# Fitting a helical minibinder to a bacterial NAD-binding protein

A site that mixes oily and charged side chains poses a chemical problem: a binder must cover the nonpolar surface without depriving polar groups of their partners. Here, hydrophobic helices and strands were bordered by polar loops, on a bacterial aspartate/homoserine dehydrogenase NAD-binding domain-containing protein.

Target sequence: MQKQKVAIVGLGRVGSAFLDELLCLTGKGVKVAYAVEKNDTPGKKAAEAAGVKILSIDELIALGEDVDIVFDLTGIEEVRKKLREKLFASNNRHTVIAPESIAHFLWSIMSDASLPVIEGRKTGY

The starting minibinder, 79 residues long: GARYRLFRAFVKYVADAARDLEAFREANPGASDEEQLAFLEGFAEDYFRRHPSFGRAFKKAMREKGVTQEQFNRMLMSS

Folding the sequences together gives this model.
Amino acid sequence: MQKQKVAIVGLGRVGSAFLDELLCLTGKGVKVAYAVEKNDTPGKKAAEAAGVKILSIDELIALGEDVDIVFDLTGIEEVRKKLREKLFASNNRHTVIAPESIAHFLWSIMSDASLPVIEGRKTGY
Amino acid sequence: GARYRLFRAFVKYVADAARDLEAFREANPGASDEEQLAFLEGFAEDYFRRHPSFGRAFKKAMREKGVTQEQFNRMLMSS
Repeated sequence: MQKQKVAIVGLGRVGSAFLDELLCLTGKGVKVAYAVEKNDTPGKKAAEAAGVKILSIDELIALGEDVDIVFDLTGIEEVRKKLREKLFASNNRHTVIAPESIAHFLWSIMSDASLPVIEGRKTGY
Repeated sequence: GARYRLFRAFVKYVADAARDLEAFREANPGASDEEQLAFLEGFAEDYFRRHPSFGRAFKKAMREKGVTQEQFNRMLMSS
């Protein structure tokens, strides 16, 4: 069965939490292969330690159809717009950018499946 | 485990739905929001028919999170 290759854009608080859950799934059919983070955040260092390749936005776009889905977790509208514009300009019809609300929904499913009881948990953090 | 398979299946569903929506938009450049929603509803119905256990799990997760199919489809449209 074909593995989904995943890229995460933004390794702040939200992106790092999402990455942590996805790394638990590495080797089970979802592969986190790439991340984009300009700043020297703890999430960036953790990603590098786990063998996740850190790219610029342009380098991510250059990968073409090797990436199945991109999770933009920066919360920065300008970044989301840039990603969409560059992907469109590259004529890539395979790679999808998950809307942030979809990424939050998917994260909530992972967290609930991983934790028997989560009191006070908040979606969208 | 079941958690792993469920998450993987959701990621695949999102990717397939978003990709097919984009193909629909290219074939129908004047398509309204309502036409795009109808397309995604048809996509879901067909997908769940072909993958009934996923369809049941998807609907269960949607109910638990308080998200309707239309709300989910509108999130997909905001890509």

All structures and changes in binding described here were predicted, not measured. Each step edited the working design, meaning the best binder up to that point.

## 1. Positions 7, 19, 67 and 75

This step combined F to L at position 7, R to S at 19, V to W at 67 and M to L at 75. The modelled interface deteriorated sharply.

The binder shifted on the target. In helix 1, L7 kept target M110 but exchanged L22, V30 and L106 for F71, while S19 lost arginine's hydrogen bond to the target's H94 backbone. Loop residue W67 and helix 4's L75 both touched target F105. No single edit could be blamed, and none was kept.

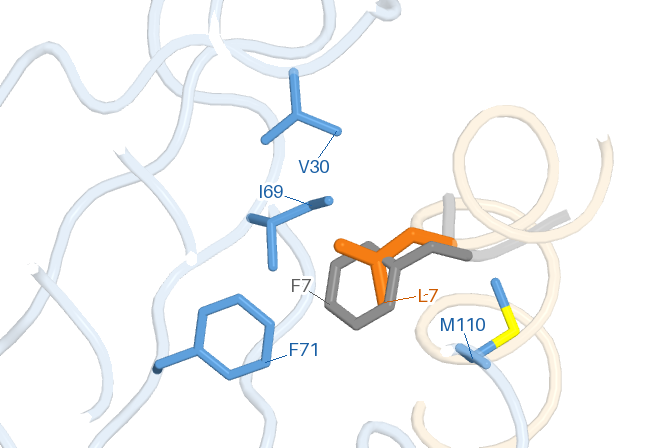
F to L at position 7, with the old binder overlaid on the new pose: old side chain gray, new one orange, and target V30, I69, F71 and M110 blue. In every panel, a dashed line is a polar contact in that particular model; the description keeps to bonds found in a majority of the models.

## 2. Position 15

With A to Y at position 15, in helix 1, the modelled interface deteriorated. Alanine had only grazed the target, whereas tyrosine lay against its D68 and V96 and hydrogen-bonded to H94. However, binder R19 lost its own bond to that histidine's backbone, so the ring may have displaced a more useful interaction.

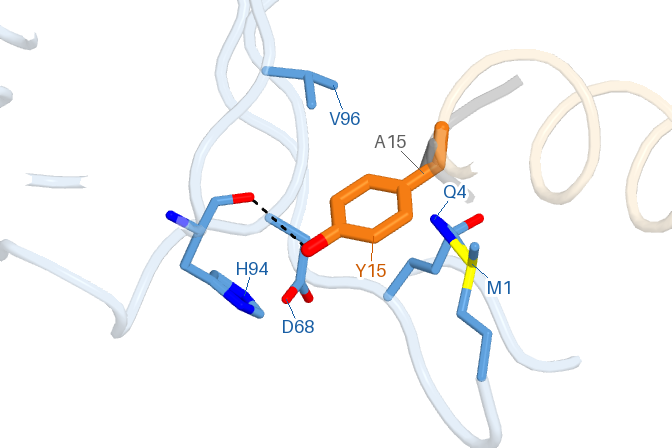
A to Y at position 15, with target Q4, D68, H94 and V96.

## 3. Positions 4, 7, 26 and 72

The edits were Y to H at position 4, F to L at 7, E to Q at 26 and F to K at 72. Together they made the modelled interface deteriorate badly.

In helix 1, H4 lacked tyrosine's hydrogen bonds to the target backbone at K28 and G29, and neutral Q26 gave up a salt bridge to target R93. In helix 4, K72 lost target I102 and brought charge to an oily patch. Any of these could have contributed.

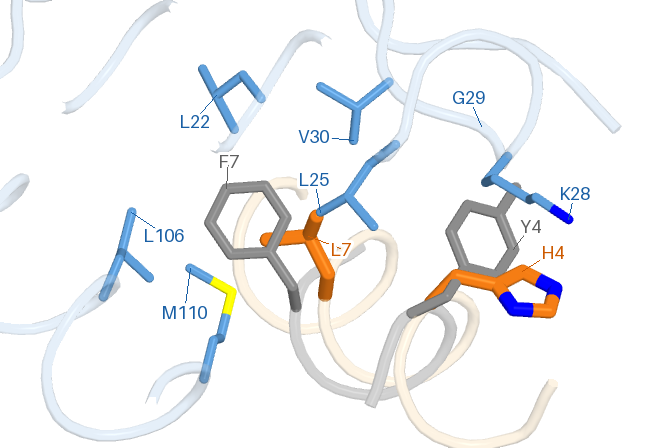
F to L at position 7 and Y to H at position 4, near target L25, K28, V30 and M110.

## 4. Position 26

The modelled interface deteriorated after E to D at position 26. The salt bridge to target R93 survived, but the packing against that arginine disappeared. Aspartate is one methylene shorter, which suggested that reach mattered alongside charge.

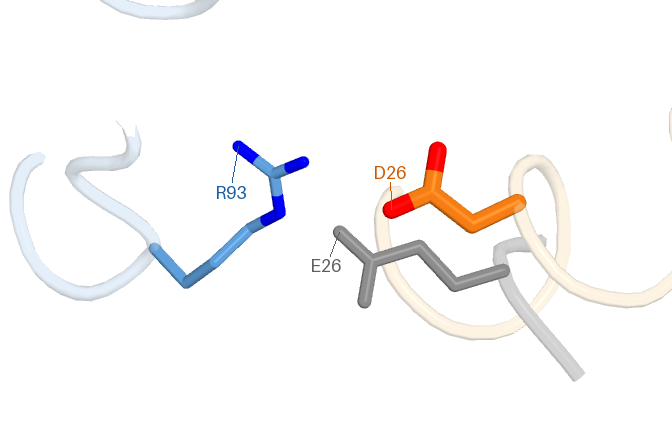
E to D at position 26, beside target R93.

## 5. Position 76

L to F at position 76, in helix 4, caused the modelled interface to deteriorate. Both side chains rested on target I102. Despite new contacts elsewhere, the backbone of binder S79 lost its hydrogen bond to target R84, perhaps because the bulkier ring disturbed the binder's tail.

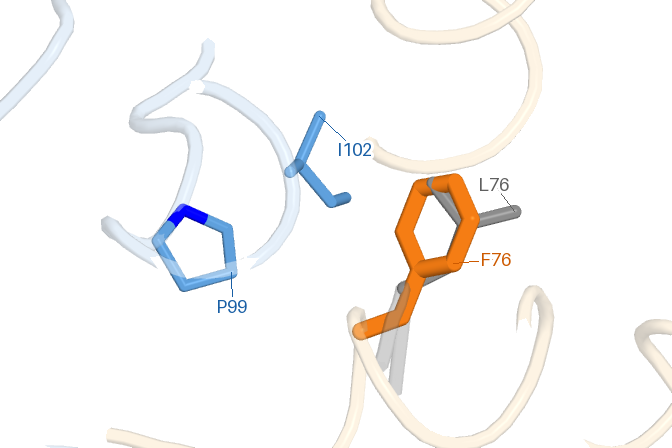
L to F at position 76, with target P99 and I102.

## 6. Positions 4, 8, 19 and 61

Y to F at position 4, R to T at 8, R to K at 19 and A to E at 61 left the modelled interface about the same.

F4 lost tyrosine's hydrogen bonds to the target backbone, but T8 supplied one to K28 there, and K19 bonded to target H94. E61, in helix 3, stayed at the fringe. Gains and losses may have cancelled, and the starting sequence remained the working design.

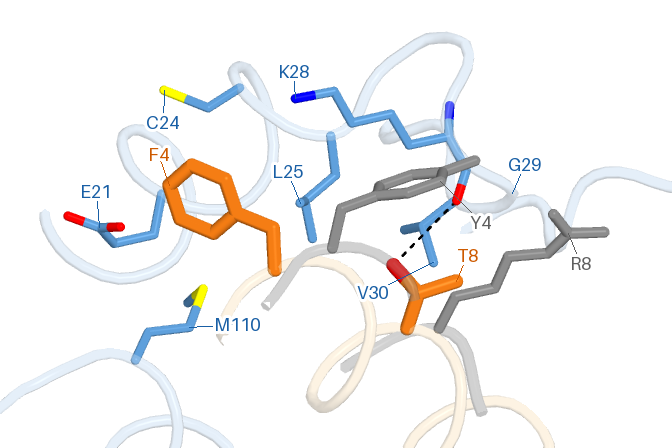
Y to F at position 4 and R to T at position 8, near target L25, K28, G29 and M110.

## 7. Position 11

After V to Q at position 11, in helix 1, the modelled interface deteriorated. Glutamine kept contact with target Q4, added a hydrogen bond to it and reached I69. These gains did not explain the result, though partly burying an amide can cost more than a hydrogen bond repays.

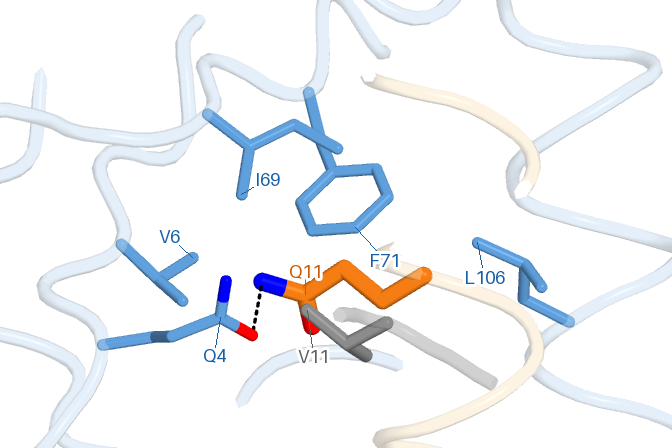
V to Q at position 11, among target Q4, V6, I69 and L106.

## 8. Position 18

With A to I at position 18, in helix 1, the modelled interface improved greatly. Alanine had touched target V96, while isoleucine spanned both V96 and A98. The larger branched side chain probably covered nonpolar surface that a methyl group had left open. I18 entered the working design.

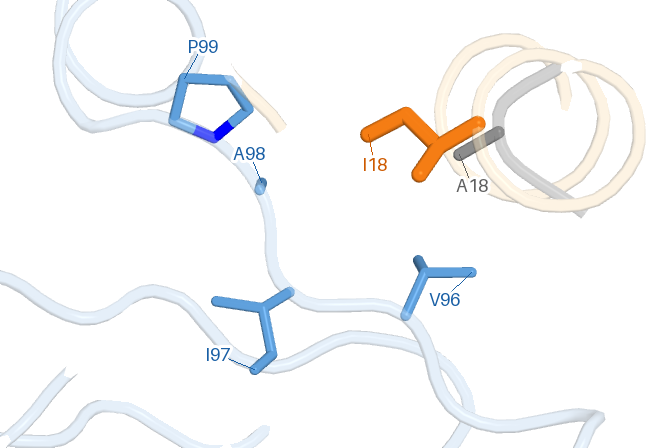
A to I at position 18, beside target V96, I97, A98 and P99.

## 9. Position 72

F to Y at position 72 made the modelled interface deteriorate steeply. The ring still met target I102 and F105, so its contacts offered no clear explanation. One possibility was that the added hydroxyl lost access to water in this oily patch without finding a partner.

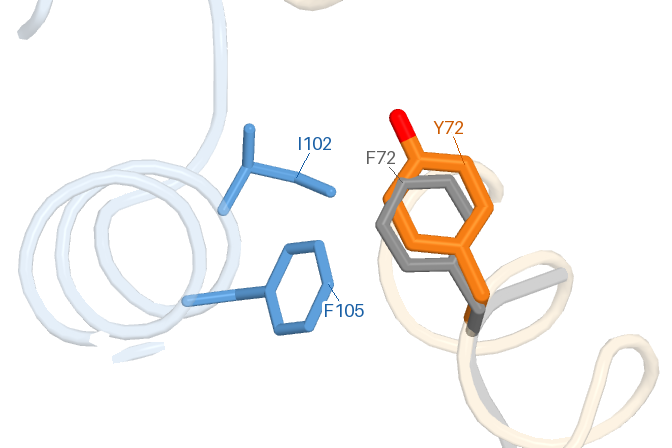
F to Y at position 72, with target I102 and F105.

## 10. Position 3

Early in helix 1 came R to L at position 3, and the modelled interface deteriorated. Leucine retained target L25 but lost both the packing against M110 and the hydrogen bond to its backbone. Arginine's long stem and polar tip apparently did jobs that a shorter hydrocarbon could not.

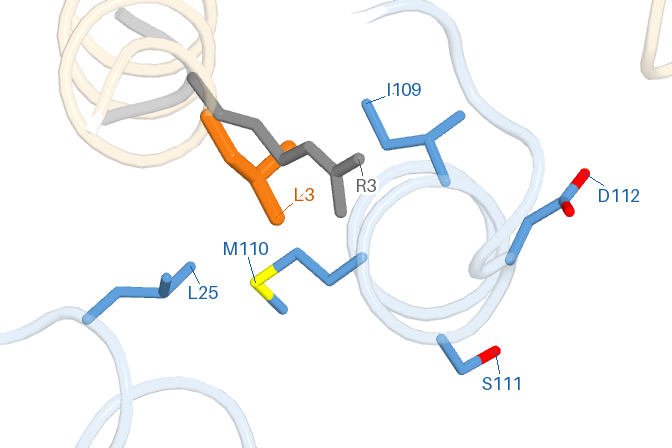
R to L at position 3, near target L25 and M110.

## 11. Position 8

The modelled interface held steady with R to A at position 8. In this working design, arginine had merely brushed target Q2, K3 and Q4, so there was probably little to lose. Alanine sat against target G29, but the edit was not adopted at this step.

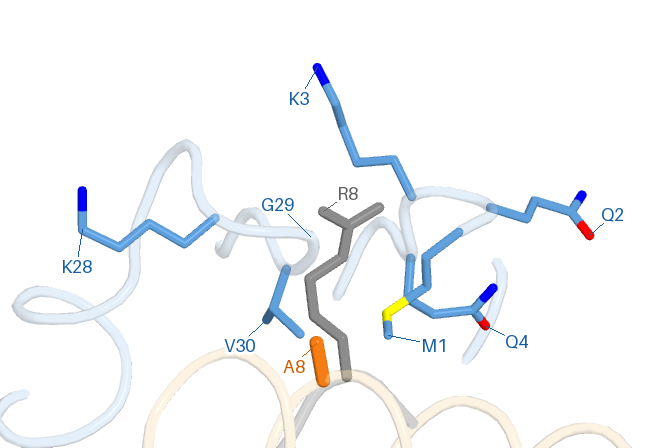
R to A at position 8, with target Q2, K3, Q4 and G29.

## 12. Position 7

F to W at position 7 left the modelled interface essentially unchanged. Tryptophan kept target F18, L22 and M110, added L25 and I109, and hydrogen-bonded to the L106 backbone. The cost of accommodating a larger ring may have offset these contacts, and phenylalanine stayed.

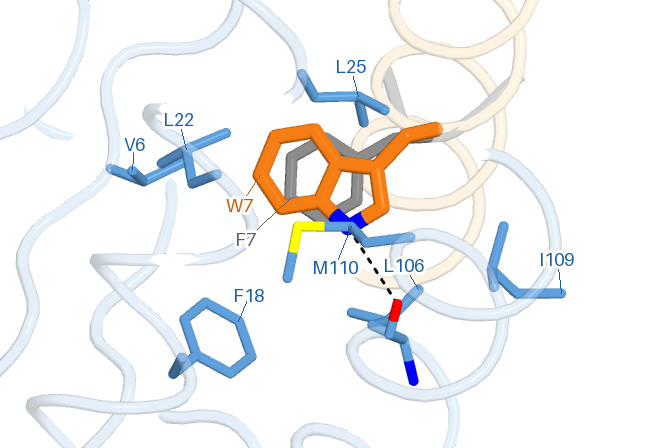
F to W at position 7, among target F18, L22, L25, L106, I109 and M110.

## 13. Positions 1, 8, 10 and 78

This step joined G to S at position 1, R to A at 8, F to L at 10 and S to E at 78. The modelled interface improved, and all four were carried forward.

At the end of helix 4, E78 gained a hydrogen bond to target S101, while its backbone bond moved from target R80 to R84. In helix 1, the smaller L10 kept target L106 but released F105 and I109. Binder S1 and A8 made little or no contact. The new bond plausibly helped, but its effect was not isolated.

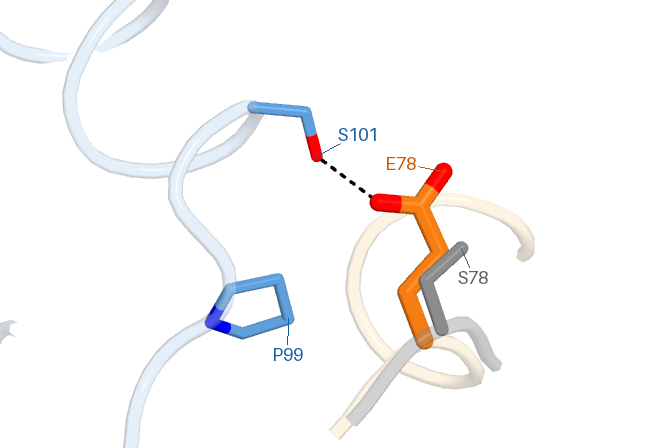
S to E at position 78, beside target P99 and S101.

## 14. Positions 10, 12, 18 and 58

Following L to V at position 10, K to R at 12, I to L at 18 and F to I at 58, the modelled interface was much as before.

V10 and L18 preserved their predecessors' contacts, as similar aliphatic side chains often do. R12 added a hydrogen bond from helix 1 to the target's Q2 backbone, while I58 in helix 3 lost target F105. These effects may have balanced, and the edits were set aside.

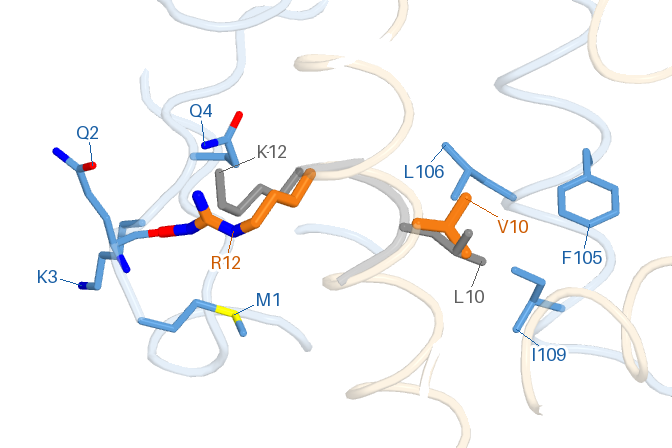
K to R at position 12 and L to V at position 10, near target Q2, Q4 and L106.

## 15. Position 7

The modelled interface improved with F to A at position 7, which joined the working design. Alanine kept only target L25 and M110. Nearby, however, binder Y4 gained a hydrogen bond to target E21, and both Y4 and A8 settled against target K28. Removing the ring may have let this stretch of helix 1 seat more comfortably.

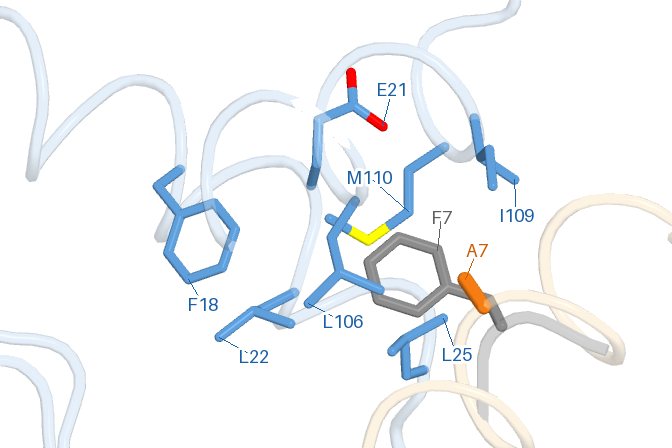
F to A at position 7, with target E21, L22, L25 and M110.

## 16. Position 51

H to N at position 51 made no appreciable difference to the modelled interface. Neither side chain at this loop position consistently touched the target, which probably explained the result. Histidine was retained.

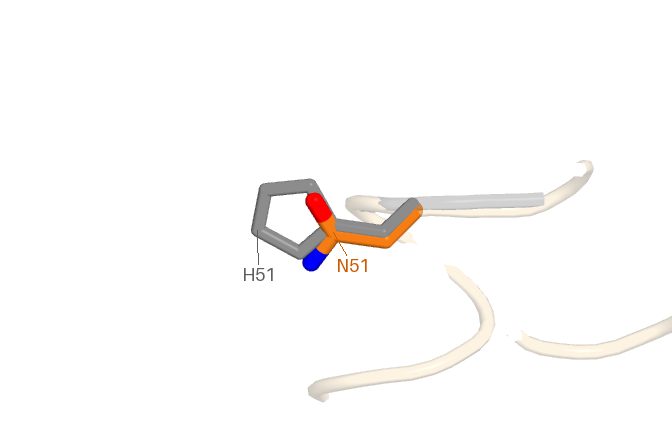
H to N at position 51, with no target residue near enough to draw.

## What this target wants from a binder

The best design overall came from step 15. It carried S1, A7, A8, L10, I18 and E78, and its confidently modelled interface was greatly improved over the start.

Final sequence: SARYRLAAALVKYVADAIRDLEAFREANPGASDEEQLAFLEGFAEDYFRRHPSFGRAFKKAMREKGVTQEQFNRMLMES

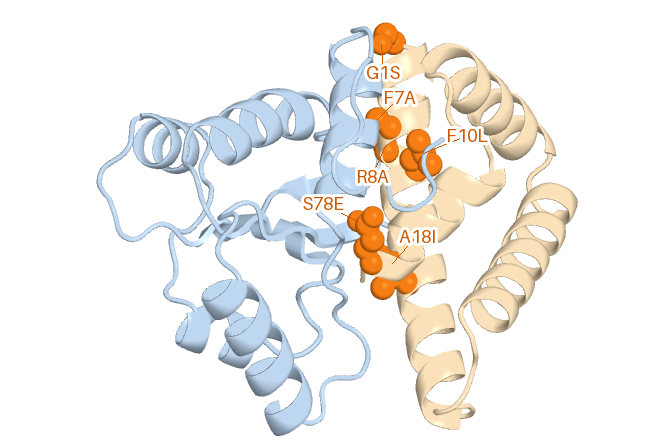
The final complex, with the target pale blue, the binder pale orange and side chains that differ from the start as orange spheres.

The predictions favor an aliphatic stripe along binder helix 1, with L10, V11 and V14 against the target's hydrophobic surface. The clearest preference is for a branched hydrophobe at position 18, covering target V96 and A98. Position 7 needs no ring: alanine improved on phenylalanine, tryptophan did not, and leucine was never tried alone.

A second nonpolar cluster, binder F58, M62, V67, F72, M75 and L76, covers target I102 and F105. Around the rim, the predictions favor polar side chains with reach: R3 for the target's M110 backbone and E26 for its R93. Binder Y4, R19 and E78 hydrogen-bond to target E21, H94 and S101 respectively, though none was edited alone.

The predictions disfavor tyrosine at positions 15 and 72, glutamine at 11, phenylalanine at 76, leucine at 3 and a shortened acid at 26. Extra contacts alone were a poor guide, so each side chain is best judged together with what its neighbours gain or lose.